Nanobody variants against a bacterial four helix bundle protein

The site on this bacterial four helix bundle protein posed a problem of mixed chemistry. Its helices displayed leucine and isoleucine side chains right beside acidic and basic ones, so a binder had to cover a greasy surface without stranding the neighbouring charges away from water. All structures and binding outcomes here were computed, and none was tested by experiment.

Target sequence: MTIRSHRDLIVWQKGMKLANCVYRLTYLFPKSQTYSLCSQMQRAAVSIPANIAEGNGRSTRRDYAHFLSMALGSARELDTLLILARDLEMASATQFRESMELNDEVCRILFRMRQNFGIGKGSEGQIWQPN

Starting nanobody (VHH) sequence: QVQLVESGGGMVQPGGSLRLSCAASGFTVIDSIMSWVRRAPGKGPEWVSTINERDGDKYYADSVKGRFTISRDNAKNTLYLQMNSLKPEDTALYYCARLKPDRFSDSKRAYWGQGTQVTVSS

Numbering is sequential along each chain and follows no antibody scheme. In the starting model, the binder's framework residues Pro45, Trp47 and Trp112 rested on target leucines, and its Asp62 paired with target Arg43. The CDR2 loop lay near target Arg76 and Thr80, while CDR3 reached across target Asp79, Ile83, Leu84 and Asp87. Each step was made from the current lead, the best design up to that point, and compared with it. Substitutions always refer to the binder.

Step 1 was p.Ile33Leu in CDR1, where the isoleucine had only grazed target Thr80 and Ile83. Its predicted effect on binding was about neutral, and it was not kept. The leucine brushed target Ile83 alone, and some framework and CDR2 contacts rearranged. Exchanging isomers at so light a contact probably mattered little in this setting.

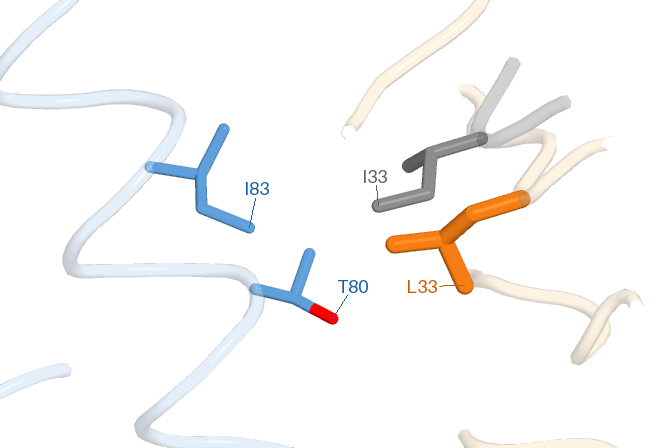
The p.Ile33Leu site with target Thr80 and Ile83, showing the old side chain in gray, the new one in orange and target residues in blue. In every panel, a dashed line is a polar contact in that particular model; some don't hold up in repeat predictions, and the text doesn't count them.

Step 2 was p.Thr50Ser + p.Leu99Glu. Binder Thr50 in CDR2 had rested on target Thr80, and binder Leu99 in CDR3 on target Ile83 and Leu84. Built into the current lead, the pair was predicted to loosen binding greatly. No reliable arrangement of the complex emerged. Placing a carboxylate against hydrocarbon was a likely cost, although the loss of the threonine methyl may have contributed.

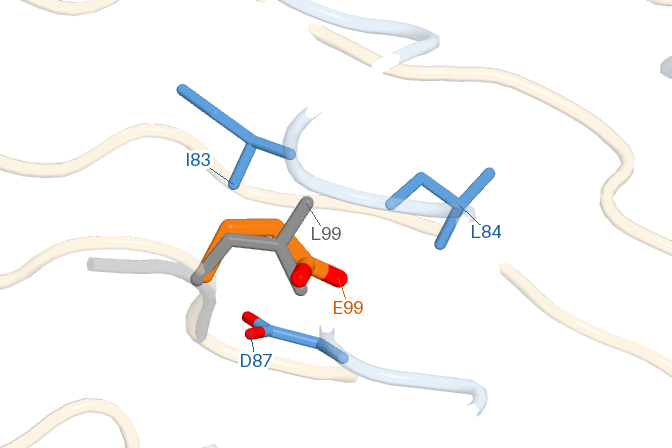
The p.Leu99Glu substitution, overlaid on the earlier pose, with target Ile83, Leu84 and Asp87.

Step 3 was p.Ala110Pro, at a CDR3 alanine in marginal contact with target Asp87. The computed outcome for engagement of the target was essentially no change, so the alanine stayed. Proline sat more fully against that aspartate, but binder Asp57 lost its salt bridge to target Arg76, and the two effects may have cancelled.

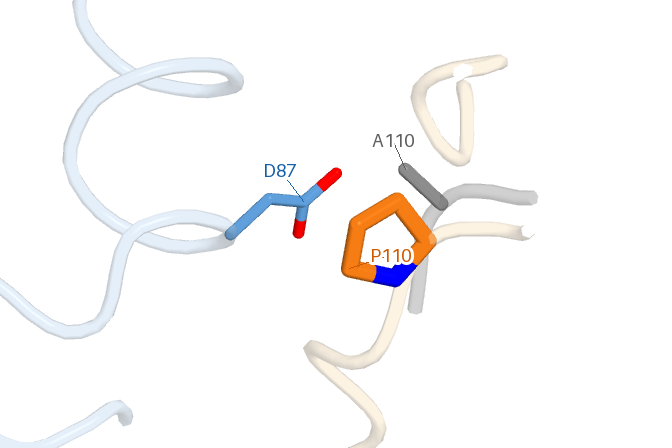
The p.Ala110Pro site beside target Asp87.

Step 4, p.Thr50Tyr + p.Leu99Met, replaced the threonine lying on target Thr80 and the leucine covering target Ile83 and Leu84. When modelled, the combination hurt binding. The binder could not be placed with confidence. Both replacements were uncharged but longer, which suggested a problem of fit at one position or both.

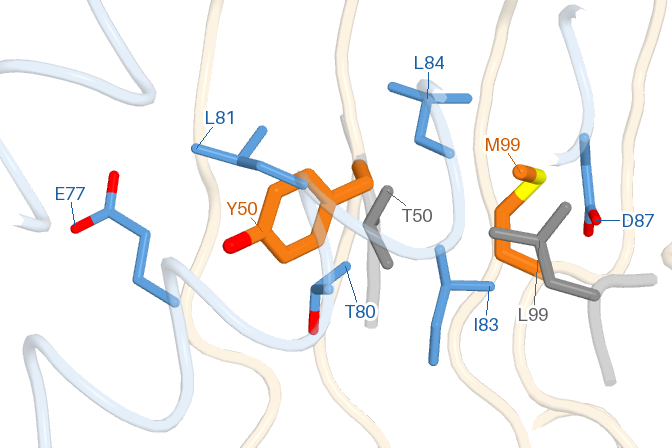
The p.Thr50Tyr + p.Leu99Met sites among target Glu77, Thr80, Leu81, Ile83, Leu84 and Asp87.

Step 5 was p.Asp55Gly + p.Pro101Gly. The CDR2 aspartate had formed a salt bridge with target Arg76, and the CDR3 proline had lightly touched target Ile83. The predicted outcome was a loss of affinity. There was no dependable pose to inspect. Removing a charge pair could have been responsible, as could the extra freedom that glycine gives a loop.

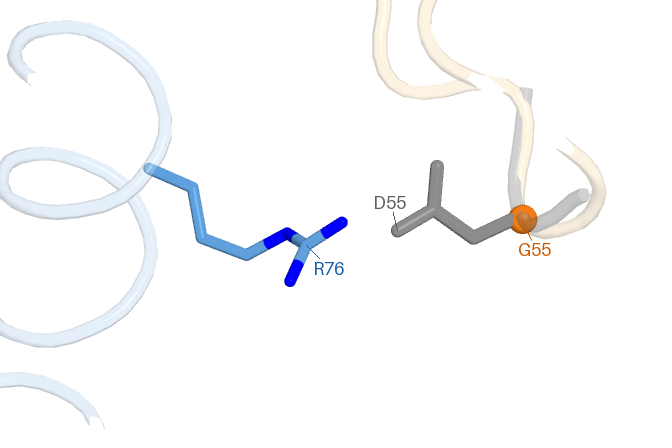
The p.Asp55Gly substitution, overlaid on the earlier pose, with target Arg76.

Step 6 was p.Leu99Glu + p.Lys100Arg in CDR3. The leucine had lain against target Ile83 and Leu84, while the lysine had skimmed target Ile83, Arg86 and Asp87. The expected affinity trailed that of the current lead by a wide margin. The pose was again uncertain. Because arginine conserved the lysine's charge, suspicion fell on the glutamate shared with step 2, though it was never tested alone.

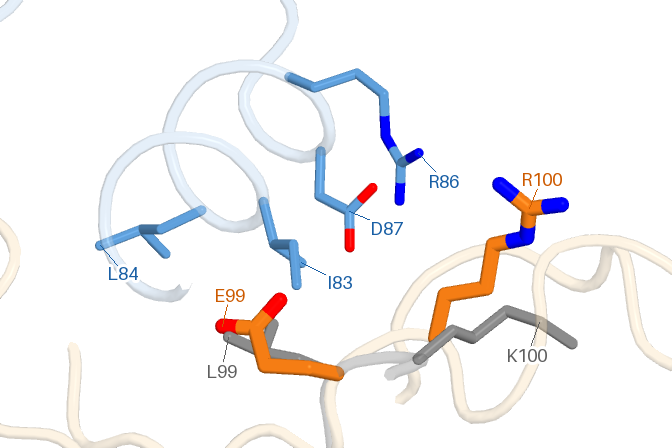
The p.Leu99Glu + p.Lys100Arg pair, overlaid on the earlier pose, with target Ile83, Leu84, Arg86 and Asp87.

Step 7 was p.Asn52Asp + p.Pro101Glu. The CDR2 asparagine had made glancing contact with target Arg76 and Thr80, as had the proline with target Ile83. The prediction for binding was unfavorable. No trustworthy complex was obtained. Two new carboxylates at the rim of the interface may have lost hydration without finding partners, or CDR3 may have missed the proline's rigidity.

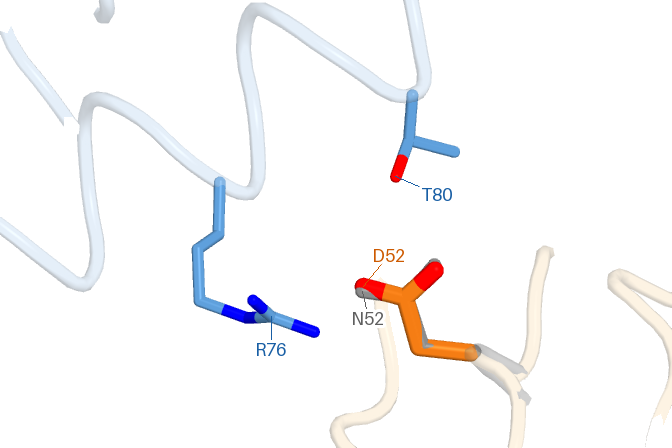
The p.Asn52Asp substitution, overlaid on the earlier pose, with target Arg76 and Thr80.

Step 8 was p.Arg109Lys, at a CDR3 arginine that had leaned on target Asp87. Introduced into the current lead, it roughly preserved predicted binding and was not adopted. The pose shifted, the lysine found no lasting partner, and binder Tyr59 left target Thr80. The arginine's contact therefore seemed to contribute little.

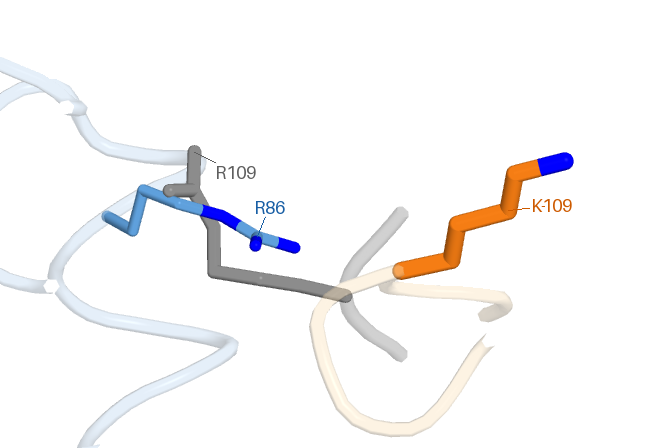
The p.Arg109Lys site with target Arg86, the old binder overlaid on the new pose.

Step 9 was p.Ile33Leu + p.Lys100Asn. Both old residues had touched the target only faintly, the isoleucine at Thr80 and Ile83 and the lysine at Ile83, Arg86 and Asp87. The modelled outcome for engagement was a large improvement, and this variant became the current lead. Binder Leu33 now pressed on target Ile83, and binder Asn100 made backbone hydrogen bonds with target Arg86 and Asp87. Meanwhile binder Asp57 lost its salt bridge to target Arg76, and binder Arg103 its backbone bond to target Arg86. Since the leucine alone had been neutral, the gain probably came from the small polar asparagine securing CDR3, either by itself or together with the leucine.

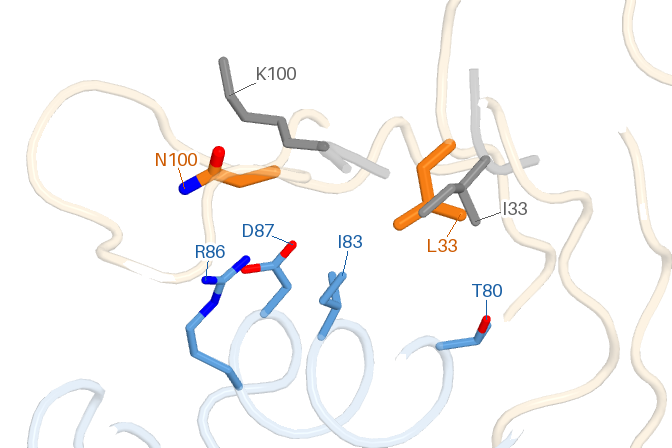
The p.Ile33Leu + p.Lys100Asn sites with target Thr80, Ile83, Arg86 and Asp87.

Step 10 was p.Asp57Val + p.Asn100Ala. In the current lead the CDR2 aspartate had no stable contact, whereas the asparagine bonded to target Arg86 and Asp87. Binding was computed for the pair, which hurt it severely. Yet the alanine kept the backbone hydrogen bonds, the valine engaged nothing steadily, and binder Trp47 gained contact with target Gln40. These contacts did not explain the loss.

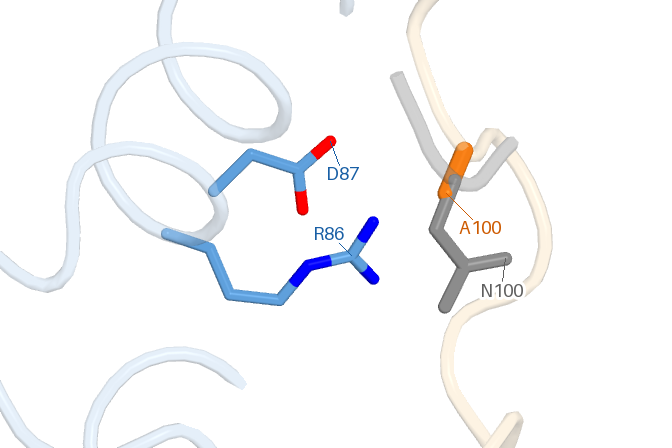
The p.Asn100Ala site with target Arg86 and Asp87.

Step 11 was p.Asn100Asp alone, at the same asparagine linked to target Arg86 and Asp87. The predicted result was lower affinity. The aspartate held no steady contact and the pose moved, with binder Trp47 replacing binder Tyr59 on target Glu77 and Thr80. As the amide and the acid are nearly identical in shape, repulsion from target Asp87 or the loss of a hydrogen bond donor was a plausible cause.

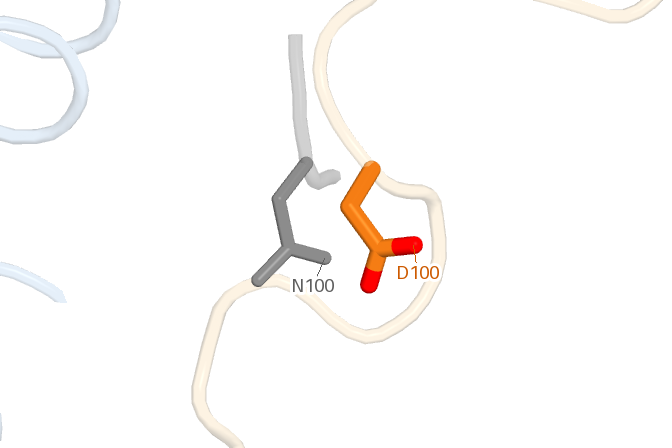
The p.Asn100Asp site, with the old binder overlaid on the new pose and no target residue near enough to draw.

Step 12 was p.Thr50Tyr + p.Arg103Asp. The threonine had sat on target Thr80, and the CDR3 arginine had lain against target Asp79 in a salt bridge. The computed affinity fell far short of the current lead's. No convincing pose was found. Charge reversal would have set one acid against another, but the tyrosine had also appeared in the unfavorable step 4, so the blame could not be divided.

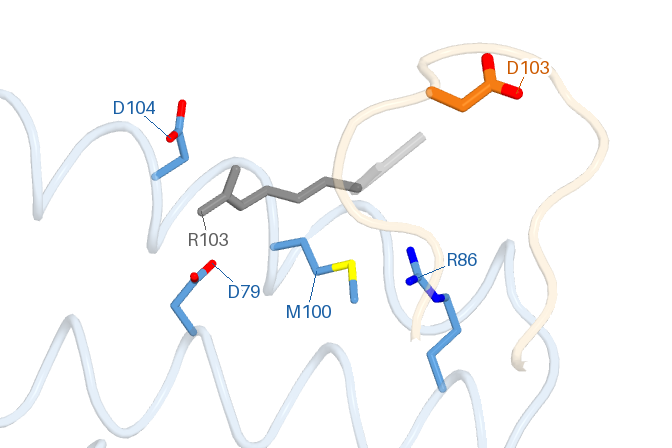
The p.Arg103Asp substitution, overlaid on the earlier pose, with target Asp79, Arg86, Met100 and Asp104.

Step 13 was p.Asp102Arg + p.Arg103Val in CDR3. The aspartate had made a backbone hydrogen bond with target Arg86, and the arginine had paired with target Asp79. The forecast for binding was strongly unfavorable. In a shifted pose both interactions disappeared, leaving binder Arg102 just touching target Arg86 and binder Val103 against target Met100. A positive charge one position earlier apparently could not replace the salt bridge, and it may have been repelled by the target's arginine.

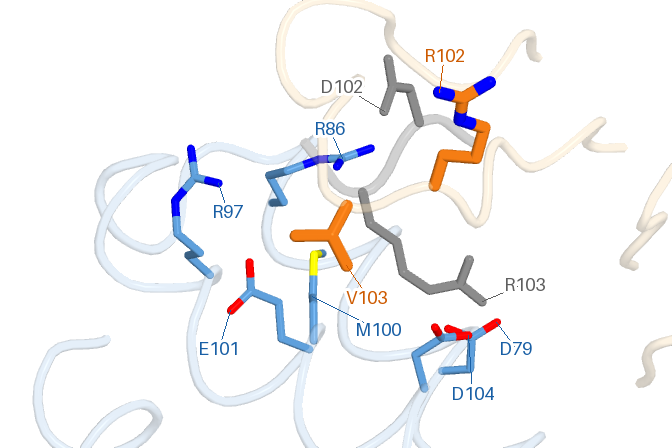
The p.Asp102Arg + p.Arg103Val sites with target Asp79, Arg86, Arg97, Met100, Glu101 and Asp104.

Step 14 was p.Leu99His + p.Asn100Thr. The leucine had covered target Ile83, Leu84 and Asp87, next to the asparagine's bonds with target Arg86 and Asp87. Placed in the current lead, the substitutions loosened modelled binding. Histidine kept the leucine's neighbours and added a hydrogen bond to target Asp87, but threonine retained only a faint touch. The new bond seemingly did not make up for the lost ones, or for a more polar ring on the aliphatic patch.

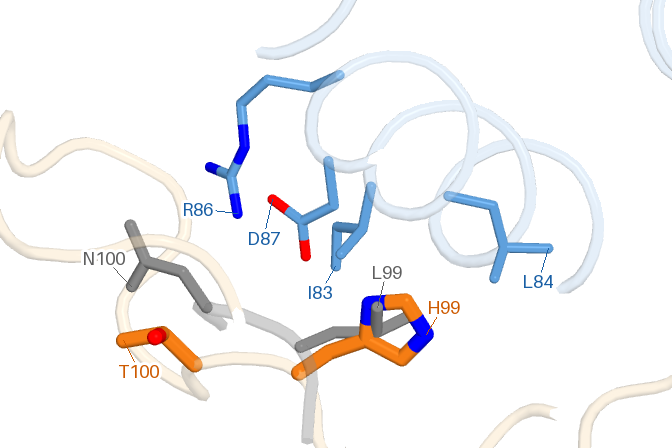
The p.Leu99His + p.Asn100Thr sites with target Ile83, Leu84, Arg86 and Asp87.

Step 15 was p.Ser35Ile, at a CDR1 serine that had scarcely reached target Leu84. The predicted outcome for engagement was an improvement, and the substitution joined the current lead. The isoleucine settled against target Leu84, as did binder Val37 once the pose had adjusted. Binder Glu46 met target Ser36, and binder Trp47 gained a backbone hydrogen bond with target Gln40. In exchange, binder Leu33, Trp47 and Tyr59 gave up their packing against target Ile83, Leu84 and Glu77, respectively. Replacing a small hydroxyl side chain with branched hydrocarbon probably buried the target leucine more effectively.

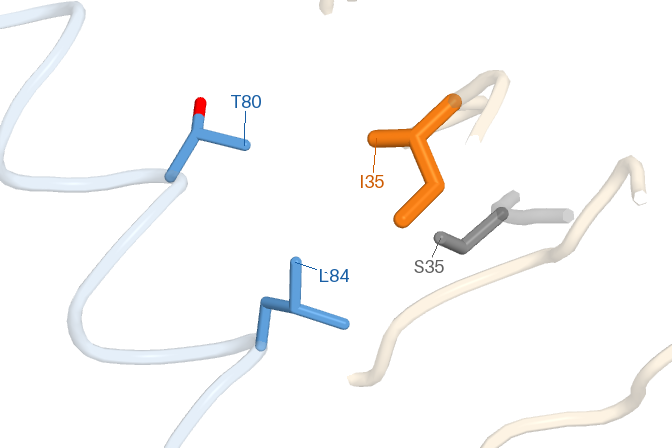
The p.Ser35Ile site with target Thr80 and Leu84.

Step 16 was p.Leu99Phe + p.Asp106Glu in CDR3. The leucine had rested on target Ile83 and Leu84, and the aspartate had lacked a consistent partner. On evaluation, the pair weakened predicted binding. Phenylalanine covered the same residues plus target Asp87, glutamate grazed target Ala93 and Arg97, and binder Trp47 and Arg103 picked up further packing. The added contacts did not account for the decline, though a flat ring may have fitted less comfortably than leucine.

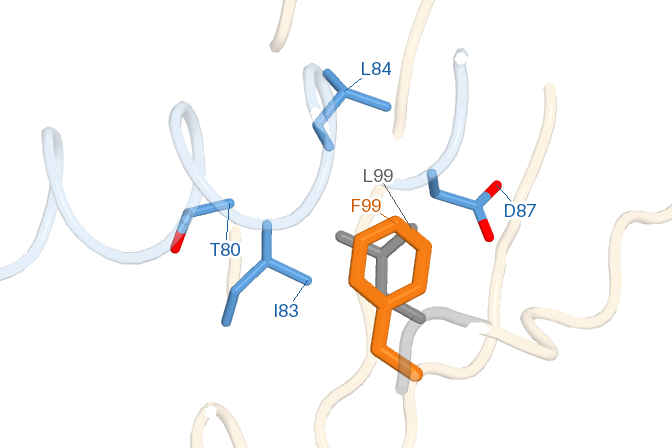
The p.Leu99Phe site with target Thr80, Ile83, Leu84 and Asp87.

Step 17 was p.Asn52Arg, at a CDR2 asparagine that by then made no persistent contact with the target. The expected affinity lay far below that of the current lead. The complex could not be modelled reliably. A long cation may have crowded the interface or approached target Arg76. Aspartate here had also been part of a loss in step 7, so the position may tolerate neither charge well.

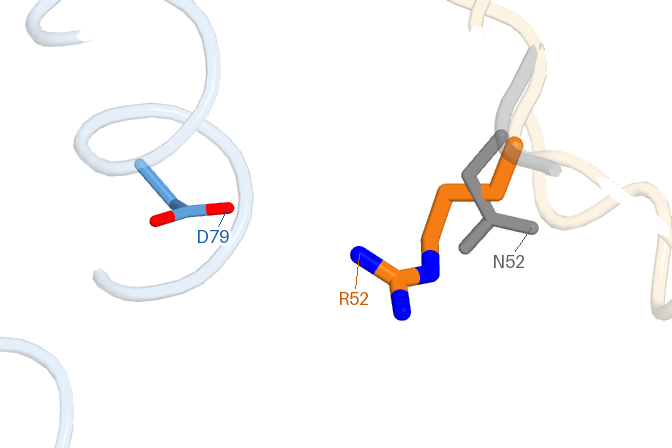
The p.Asn52Arg substitution, overlaid on the earlier pose, with target Asp79.

The best design overall was that of step 15, carrying p.Ile33Leu + p.Ser35Ile + p.Lys100Asn. Its interface was modelled with confidence, and its predicted binding ranked far above that of the starting nanobody.

Final sequence: QVQLVESGGGMVQPGGSLRLSCAASGFTVIDSLMIWVRRAPGKGPEWVSTINERDGDKYYADSVKGRFTISRDNAKNTLYLQMNSLKPEDTALYYCARLNPDRFSDSKRAYWGQGTQVTVSS

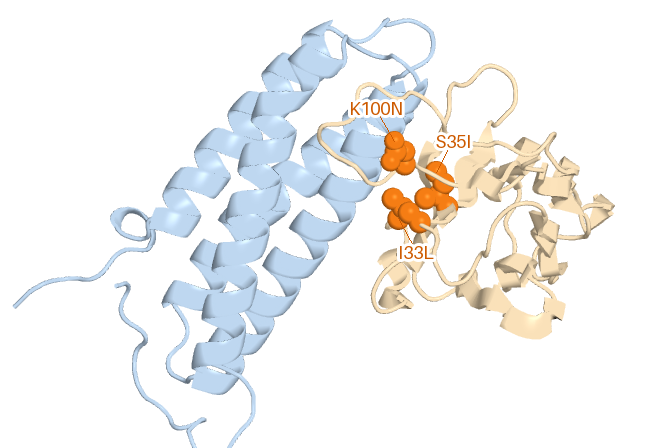
The whole final complex, with the target in pale blue, the binder in pale orange and side chains that differ from the start as orange spheres.

The predictions favored a binder that covered the target's hydrophobic centre with aliphatic side chains, namely Leu99 on target Ile83 and Leu84, and Ile35 with Val37 on target Leu84. Binder Pro45, Trp47 and Trp112 extended that cover from the framework, and the compact binder Thr50 sat on target Thr80. Around this centre, the favored chemistry was a neutral amide at binder position 100 and an arginine at 103 facing target Asp79 and Asp104. In the final model, binder Asp57 and Asp62 also met target Arg76 and Arg43.

The predictions disfavored an acid at binder position 100 and arginine at 52, each tested alone. On the weaker evidence of paired substitutions, they also argued against charged, polar or larger residues at binder position 99, serine or tyrosine at 50, alanine or threonine at 100, replacing Pro101 and removing the positive charge at 103. Overall they favored side chains that matched the target's local shape and polarity over ones that merely touched more of it.